# Reshaping a nanobody against a SWIM domain protein

An isoleucine sits at the heart of this site, on a helix where greasy side chains give way to charged and polar ones. The target is a zinc finger SWIM domain protein from Candidatus Parvarchaeota, possibly a single domain of it, and the binder is a nanobody. All structures and binding effects here are computed predictions, and none has been measured.

Target sequence: MEIKILEDKDLKKDEKLYIKGIRLTNSVKIDYKTQKHVSFLVQGDNELHNVMYFDEKPQDKKWQCDCKWYTLQDKLCSHIIAVNLAVKNGKLKID

Starting nanobody: QVQLQESGGGLEQPGGSLRLSCATSGVSFRTANIGWYRQAPGKQRELVATFVGGGTIYYADFVEGRFTISRDNAKNTVYLQMNGLRPEDTAVYYCHAIEFIRRLGRDVDYWGQGTQVTVSS

Numbering runs sequentially along each chain, with no antibody scheme. In the starting model, the nanobody's CDR2 covers that isoleucine, Ile22, and reaches the target's Asn89 on another helix. CDR1 hydrogen-bonds to the target's Asn26, while CDR3 lies over Arg23, Ser27 and the strand residue Gln43.

Each mutant is built on the best design so far, called the reference, and compared with it. Mutated residues always belong to the nanobody, and the partners they touch belong to the target.

## Gly53Tyr/Gly105Met

Gly53 in CDR2 grazes Asn26, Asn89 and Lys91, and Gly105 in CDR3 grazes Gln43. In terms of predicted binding, the pair is a step backward from the reference. The mutant has no reliable placement on the target, so its contacts cannot be read. A rigid ring may be hard to fit at position 53, though either mutation could be responsible.

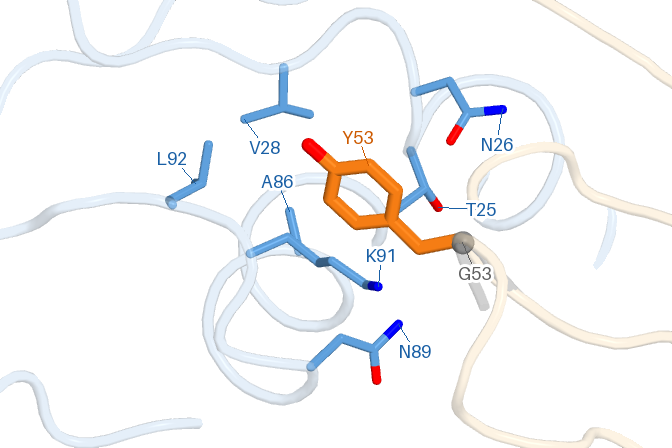
Gly53Tyr near Asn26, Asn89 and Lys91, with the old side chain gray, the new one orange and target residues blue. Throughout, dashed lines are the polar contacts of just the one model drawn; the discussion ignores those that don't recur across predictions.

## Thr31Gly/Ala32Gly/Val52Ile/Phe100Leu

In CDR1, Thr31 hydrogen-bonds to Asn26 through the backbone and Ala32 brushes it. Val52 in CDR2 rests on Ile22 and Thr25, with a backbone bond to Asn89. Phe100 in CDR3 covers Asn26, Ser27 and Gln43. The combination is predicted to weaken binding greatly, and no convincing complex forms. Adjacent glycines may loosen CDR1, while leucine gives up a broad aromatic face.

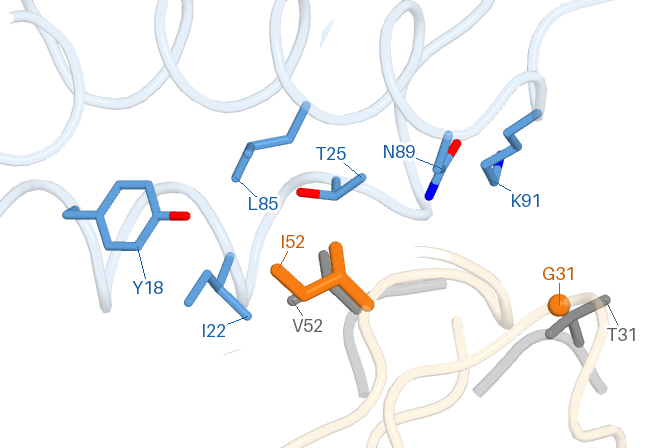
Val52Ile and Thr31Gly with Ile22, Thr25, Asn89 and Lys91.

## Val52Ala/Arg102Glu

Val52 bridges Ile22 and Thr25. Arg102 in CDR3 hydrogen-bonds to the backbone of Asn26 and Val28, but lies near the like-charged Lys29. This pair comes out as strongly affinity-reducing in the prediction, with the binding mode unresolved. Glutamate might suit Lys29, but any benefit is apparently outweighed, perhaps because alanine covers less of Ile22.

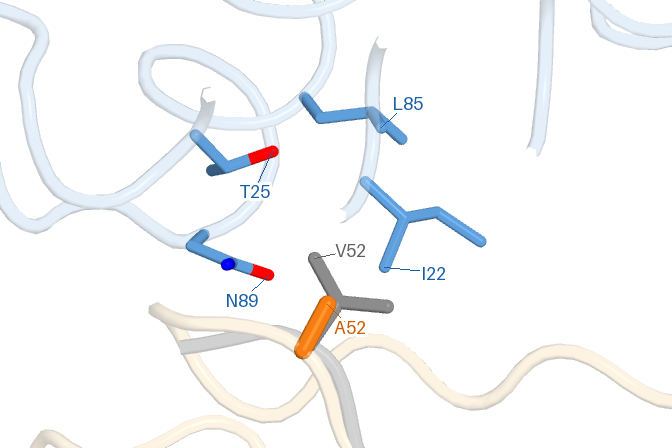
Val52Ala, overlaid on the reference pose, beside Ile22 and Thr25.

## Arg30Ser/Gly53Met/Phe100Tyr/Arg102Pro

Arg30 in CDR1 has no stable partner, and Gly53 only skims the target. Phe100 lies across Asn26, Ser27 and Gln43, and Arg102 bonds to the backbone near Lys29. For predicted binding, this mutant improves on the reference and replaces it, so all four mutations carry forward.

Met53 now packs against Thr25, Ala86 and Lys91, and Ser30 brushes Lys91. Tyr100 keeps the old ring's partners, while Pro102 makes no lasting contact. Asn33 gains a hydrogen bond to Thr25 and Thr56 settles against Asn89, although Val52 loses Thr25 and its bond to Asn89. Flexible methionine plausibly fills space between the helices, and shedding two arginines may ease repulsion from nearby lysines. The credit cannot be divided.

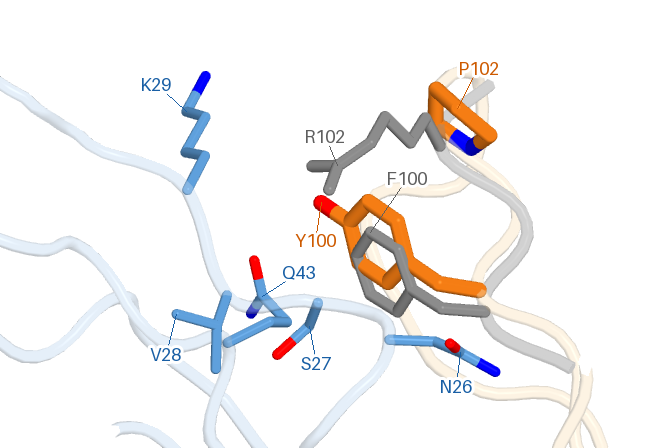
Phe100Tyr and Arg102Pro with Asn26, Ser27, Lys29 and Gln43.

## Thr50Val/Val52Tyr/Gly55His/Thr56Ser

All four positions are in CDR2. Thr50 and Val52 press on Ile22, Gly55 skims Asn89, and Thr56 both packs against Asn89 and hydrogen-bonds to it. The mutations sharply weaken modelled binding, leaving no dependable pose. Two new rings may crowd a loop that already lies close to the target.

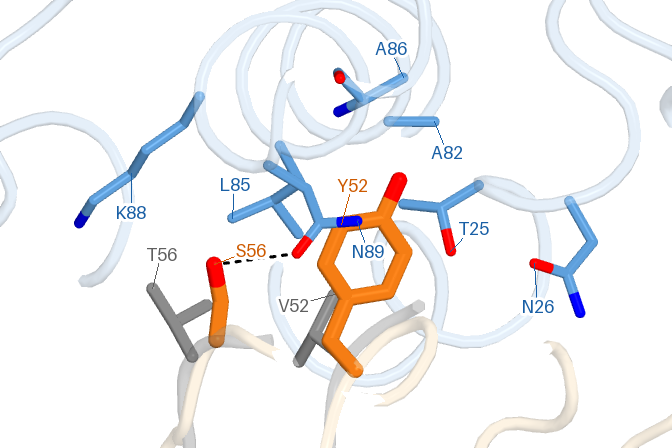
Val52Tyr and Thr56Ser near Thr25, Leu85 and Asn89.

## Thr31Tyr/Met53Gln/Tyr58Asn

Thr31 lightly touches Asn26 and Lys91, and Met53 sits among Thr25, Ala86 and Lys91. Tyr58 in CDR2 spans Glu15, Tyr18, Ile19 and Ile22, hydrogen-bonding to Glu15. The prediction marks this set as severely affinity-reducing, and the docking becomes uncertain. Asparagine is probably too small and polar to cover the hydrophobic helix face.

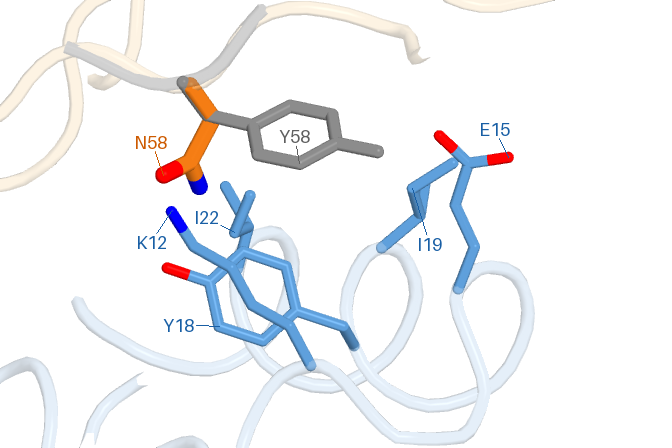
Tyr58Asn, overlaid on the reference pose, with Glu15, Tyr18, Ile19 and Ile22.

## Val52Phe/Tyr58Trp/Ile98Tyr

Val52 and Tyr58 share Ile22, while Ile98 in CDR3 leans on Arg23. In computed binding, the mutant falls far behind the reference and finds no settled position. All three side chains grow, so overpacking against the helix is a reasonable suspicion.

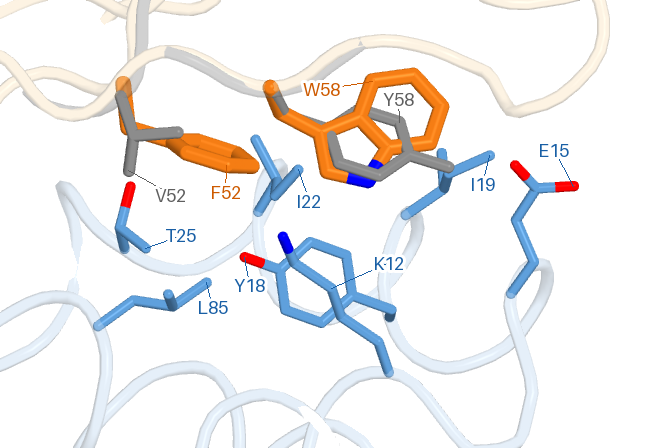
Tyr58Trp and Val52Phe, overlaid on the reference pose, near Tyr18, Ile19 and Ile22.

## Phe29Ser/Met53Asn/Ile98Leu/Tyr100Glu

Phe29 in CDR1 has no regular target contact. Met53 packs on Thr25, Ala86 and Lys91, Ile98 on Arg23, and Tyr100 on Asn26, Ser27 and Gln43. Binding is expected to weaken markedly, and no trustworthy complex emerges. Two packing side chains become shorter and more polar, and losing Phe29 may also remove internal support for CDR1.

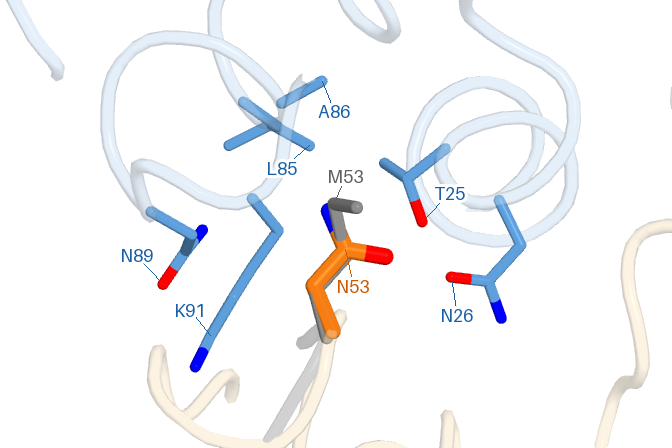
Met53Asn, overlaid on the reference pose, among Thr25, Ala86 and Lys91.

## Tyr58Arg/Gly105Leu/Asp109Ser

Tyr58 covers the helix from Glu15 to Ile22, Gly105 skims Gln43, and Asp109 in CDR3 forms a salt bridge with Arg23. The set is computed to be strongly affinity-reducing, with no clear orientation on the target. Arginine likely suits the isoleucines poorly and serine cannot balance Arg23, so this says little about Leu105 itself.

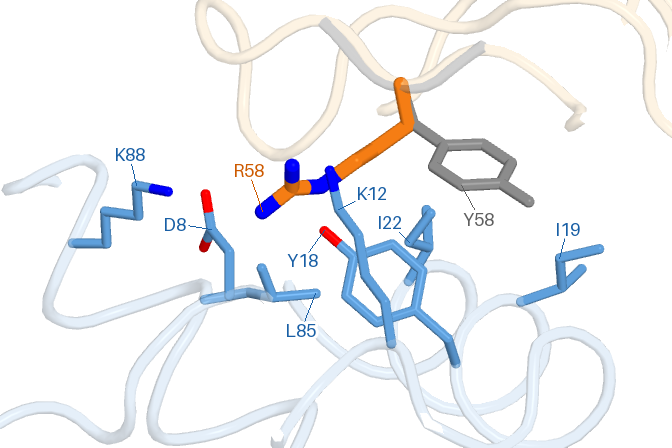
Tyr58Arg, overlaid on the reference pose, near Lys12, Tyr18, Ile19 and Ile22.

## Thr31Tyr/Asn33Trp/Ile98Tyr

Thr31 grazes Asn26 and Lys91, and Ile98 rests on Arg23. Asn33 in CDR1 hydrogen-bonds to Thr25 and the Ile22 backbone. For predicted binding, this is a long step back, and the model cannot place the nanobody securely. Tryptophan is unlikely to reproduce the close bonds of a small amide, and the tyrosines add further bulk.

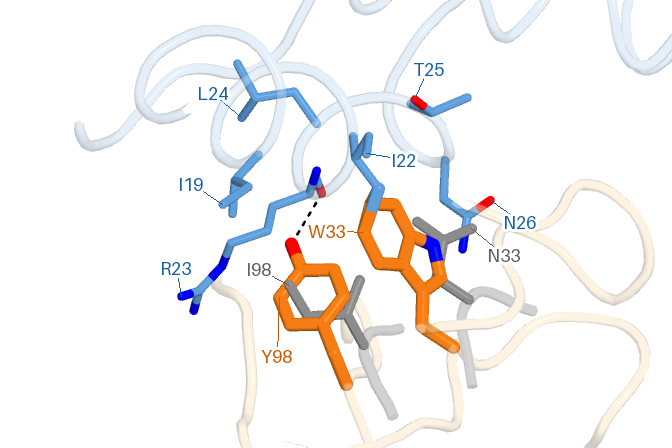
Asn33Trp and Ile98Tyr beside Ile22, Arg23, Thr25 and Asn26.

## Val52Pro/Tyr100Arg/Asp109Ser

Val52 contacts Ile22, Tyr100 covers Asn26, Ser27 and Gln43, and Asp109 pairs with Arg23. These mutations greatly weaken predicted binding and leave the complex ill-defined. Adding positive charge near Arg23 while removing its acidic partner looks unfavorable, and proline may distort CDR2.

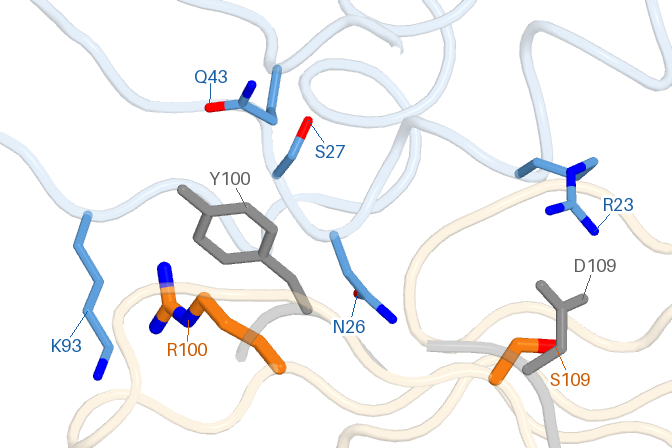
Tyr100Arg and Asp109Ser, overlaid on the reference pose, with Arg23, Ser27 and Gln43.

## Ile98Val/Gly105Ala/Asp107Glu

Within CDR3, Ile98 leans on Arg23, Gly105 skims Gln43, and Asp107 just reaches Arg23 and Leu24. The prediction classes this trio as affinity-enhancing, and it becomes the reference.

Val98 only brushes Arg23 and Asn26, but the longer Glu107 now packs against Arg23. Ala105 makes a backbone hydrogen bond with Gln43, and Tyr100 gains a hydrogen bond to the same residue. Trimming one side chain while extending another may let the loop seat better, though no mutation is tested alone.

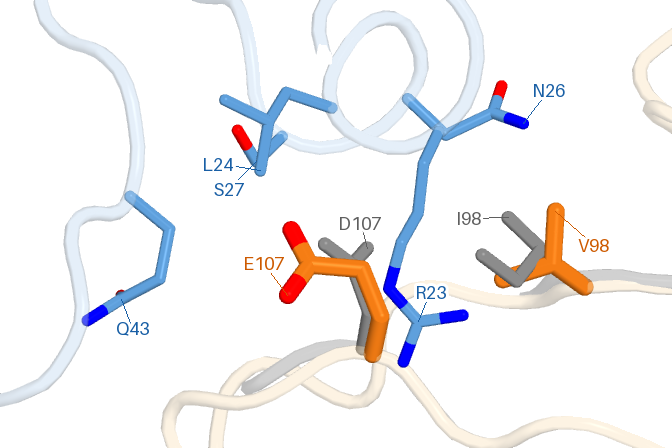
Asp107Glu and Ile98Val with Arg23, Leu24 and Asn26.

## Tyr58Phe/Ala105Leu

Tyr58 hydrogen-bonds to Glu15 and lies on Tyr18, Ile19 and Ile22, while Ala105 has its backbone bond with Gln43. In terms of modelled binding, the pair is an improvement, and both mutations enter the reference.

Phe58 gives up the hydrogen bond but packs against all four helix residues. Leu105 keeps the Gln43 bond, and Val98 closes onto Arg23. The ring therefore seems to matter more than the hydroxyl at position 58, though leucine may contribute to the gain.

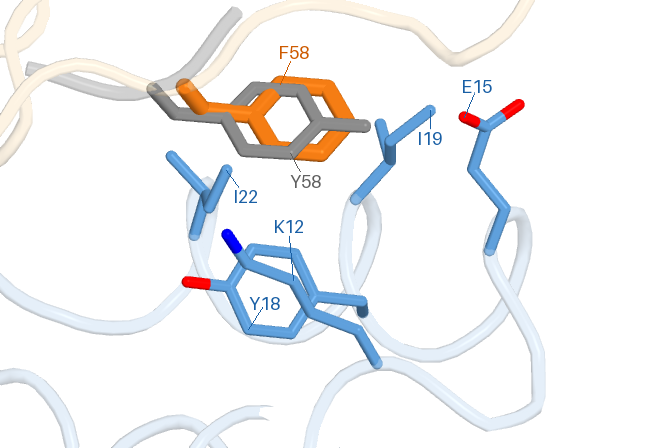
Tyr58Phe against Glu15, Tyr18, Ile19 and Ile22.

## Ser30Arg/Met53Gly/Phe58Tyr/Val98Arg

Ser30 now has a backbone hydrogen bond with Lys91, and Met53 touches Thr25, Ala86, Asn89 and Lys91. Phe58 covers the helix, and Val98 meets Arg23. Three of these mutations restore starting residues. Predicted binding weakens drastically, and no credible pose remains. The reversions may undo earlier gains, while Arg98 would face another arginine.

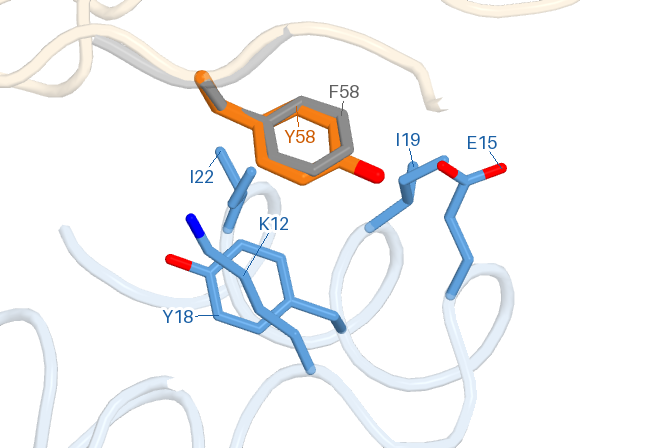
Phe58Tyr, overlaid on the reference pose, with Glu15, Tyr18, Ile19 and Ile22.

## Asn33Leu/Met53Lys/Tyr59Gln/Val98Tyr

Asn33 bonds to Ile22 and Thr25, and Met53 packs between Thr25 and Lys91. Tyr59 in CDR2 grazes Glu15, and Val98 touches Arg23. The set is predicted to be heavily affinity-reducing, with the placement in doubt. Leucine has no side-chain hydrogen bonds to offer, and lysine would bring a like charge toward Lys91.

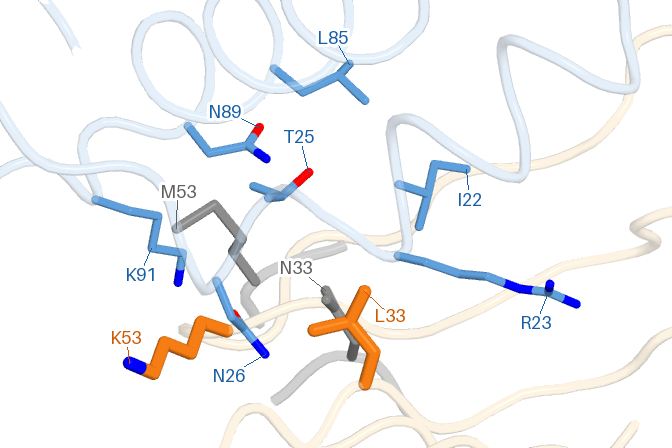
Met53Lys and Asn33Leu near Ile22, Thr25, Asn89 and Lys91.

## Tyr59Phe/Glu107Lys

Tyr59 makes only glancing contact with Glu15, whereas Glu107 lies against Arg23. In expected binding, this mutant is far below the reference, and its interface is unresolved. Reversing the charge beside Arg23 seems a likelier cause than losing a peripheral hydroxyl.

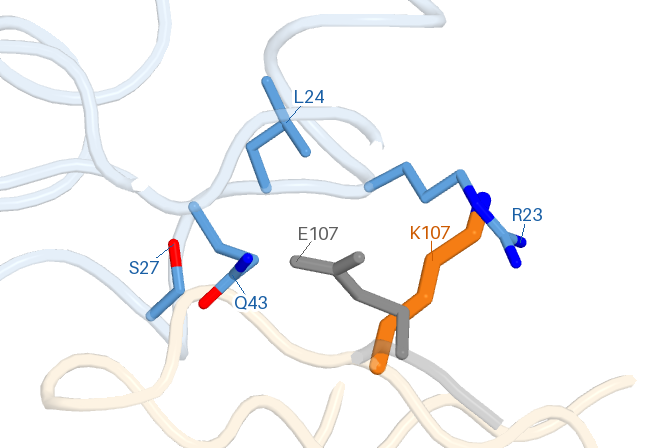
Glu107Lys, overlaid on the reference pose, beside Arg23 and Leu24.

## Phe58Ile/Tyr100Asn

Phe58 spans Glu15, Tyr18, Ile19 and Ile22. Tyr100 covers Asn26, Ser27 and Gln43, hydrogen-bonding to the last. The pair substantially weakens computed binding, and the nanobody has no well-defined seat. Isoleucine stays hydrophobic and asparagine can still hydrogen-bond, but neither is likely to replace the area of a ring.

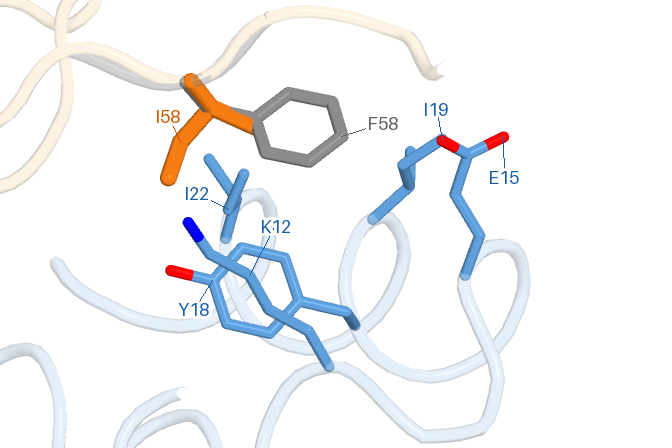
Phe58Ile, overlaid on the reference pose, with Tyr18, Ile19 and Ile22.

## Val52Gln/Phe58Asp/Tyr59Ile

Val52 and Phe58 both cover Ile22, and Tyr59 brushes Glu15, which Phe58 also contacts. This combination is modelled as strongly affinity-reducing and yields no reliable complex. Polar groups probably sit badly on the isoleucines, and aspartate may also repel Glu15.

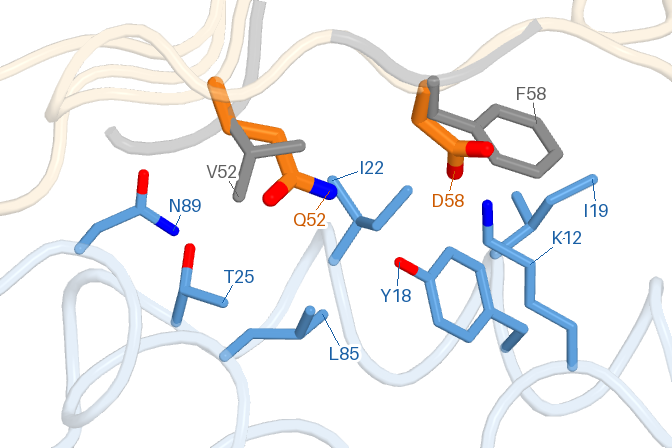
Phe58Asp and Val52Gln, overlaid on the reference pose, near Tyr18, Ile19 and Ile22.

## Val98Thr/Glu107Pro

Val98 and Glu107 both pack against Arg23. For predicted binding, the pair is a large step backward, although here the contacts can be read.

Thr98 and Pro107 still touch Arg23, Pro107 also reaches Gly44, and Thr31 regains its backbone bond to Asn26. However, Tyr100 loses its hydrogen bond to Gln43, and Met53 loses Asn89. These shifts hardly explain so large a drop, and removing the negative charge near Arg23 may contribute.

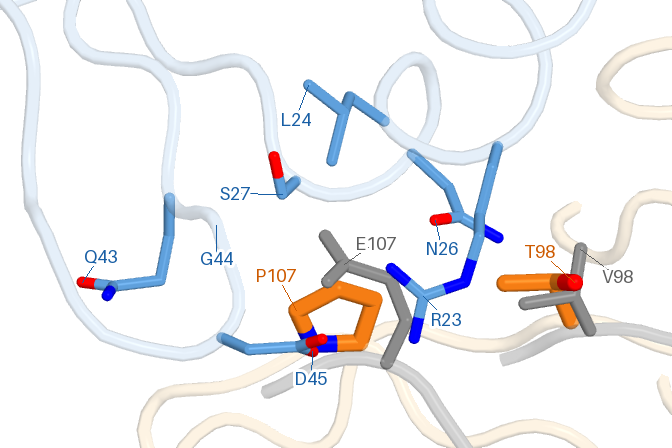
Glu107Pro and Val98Thr with Arg23, Gln43 and Gly44.

## The resulting design

The best design is the reference established by Tyr58Phe/Ala105Leu. Relative to the start, it carries Arg30Ser/Gly53Met/Tyr58Phe/Ile98Val/Phe100Tyr/Arg102Pro/Gly105Leu/Asp107Glu. It is predicted to bind far better, with a confidently modelled interface.

Final nanobody: QVQLQESGGGLEQPGGSLRLSCATSGVSFSTANIGWYRQAPGKQRELVATFVMGGTIFYADFVEGRFTISRDNAKNTVYLQMNGLRPEDTAVYYCHAVEYIPRLLREVDYWGQGTQVTVSS

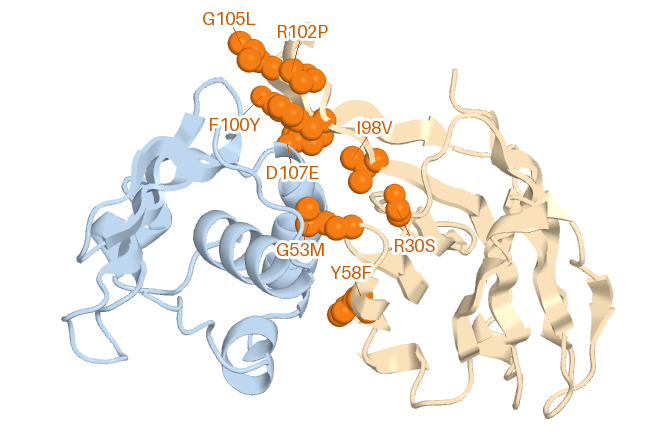
The final complex, with the target pale blue, the nanobody pale orange and side chains that differ from the start as orange spheres.

## What this target wants

Because the mutations always come in groups, preferences at single positions are inferences. The predictions favor a hydrophobic cover for the target's Tyr18, Ile19 and Ile22, supplied by the nanobody's Phe58, compact Thr50 and Val52, and framework Leu47. Beside this patch, they favor flexible, nonpolar Met53 reaching toward the target's Ala86 and Lys91. Small polar side chains complete this side, with the nanobody's Asn33 bonding to Ile22 and Thr25, Thr56 to Asn89, and Ser30 to Lys91 through the backbone.

In CDR3, the predictions favor a ring at position 100, with tyrosine able to bond to the target's Gln43, helped by a backbone bond from position 105. The target's Arg23 is best met by a small branched hydrophobe at 98 and acidic residues at 107 and 109.

They disfavor combinations that put bulky rings at nanobody positions 33, 52 or 98, strip the rings from 58 or 100, or place polar groups on the isoleucine patch. Above all, they argue against removing acids near the target's Arg23, or bringing positive charge toward it or Lys91.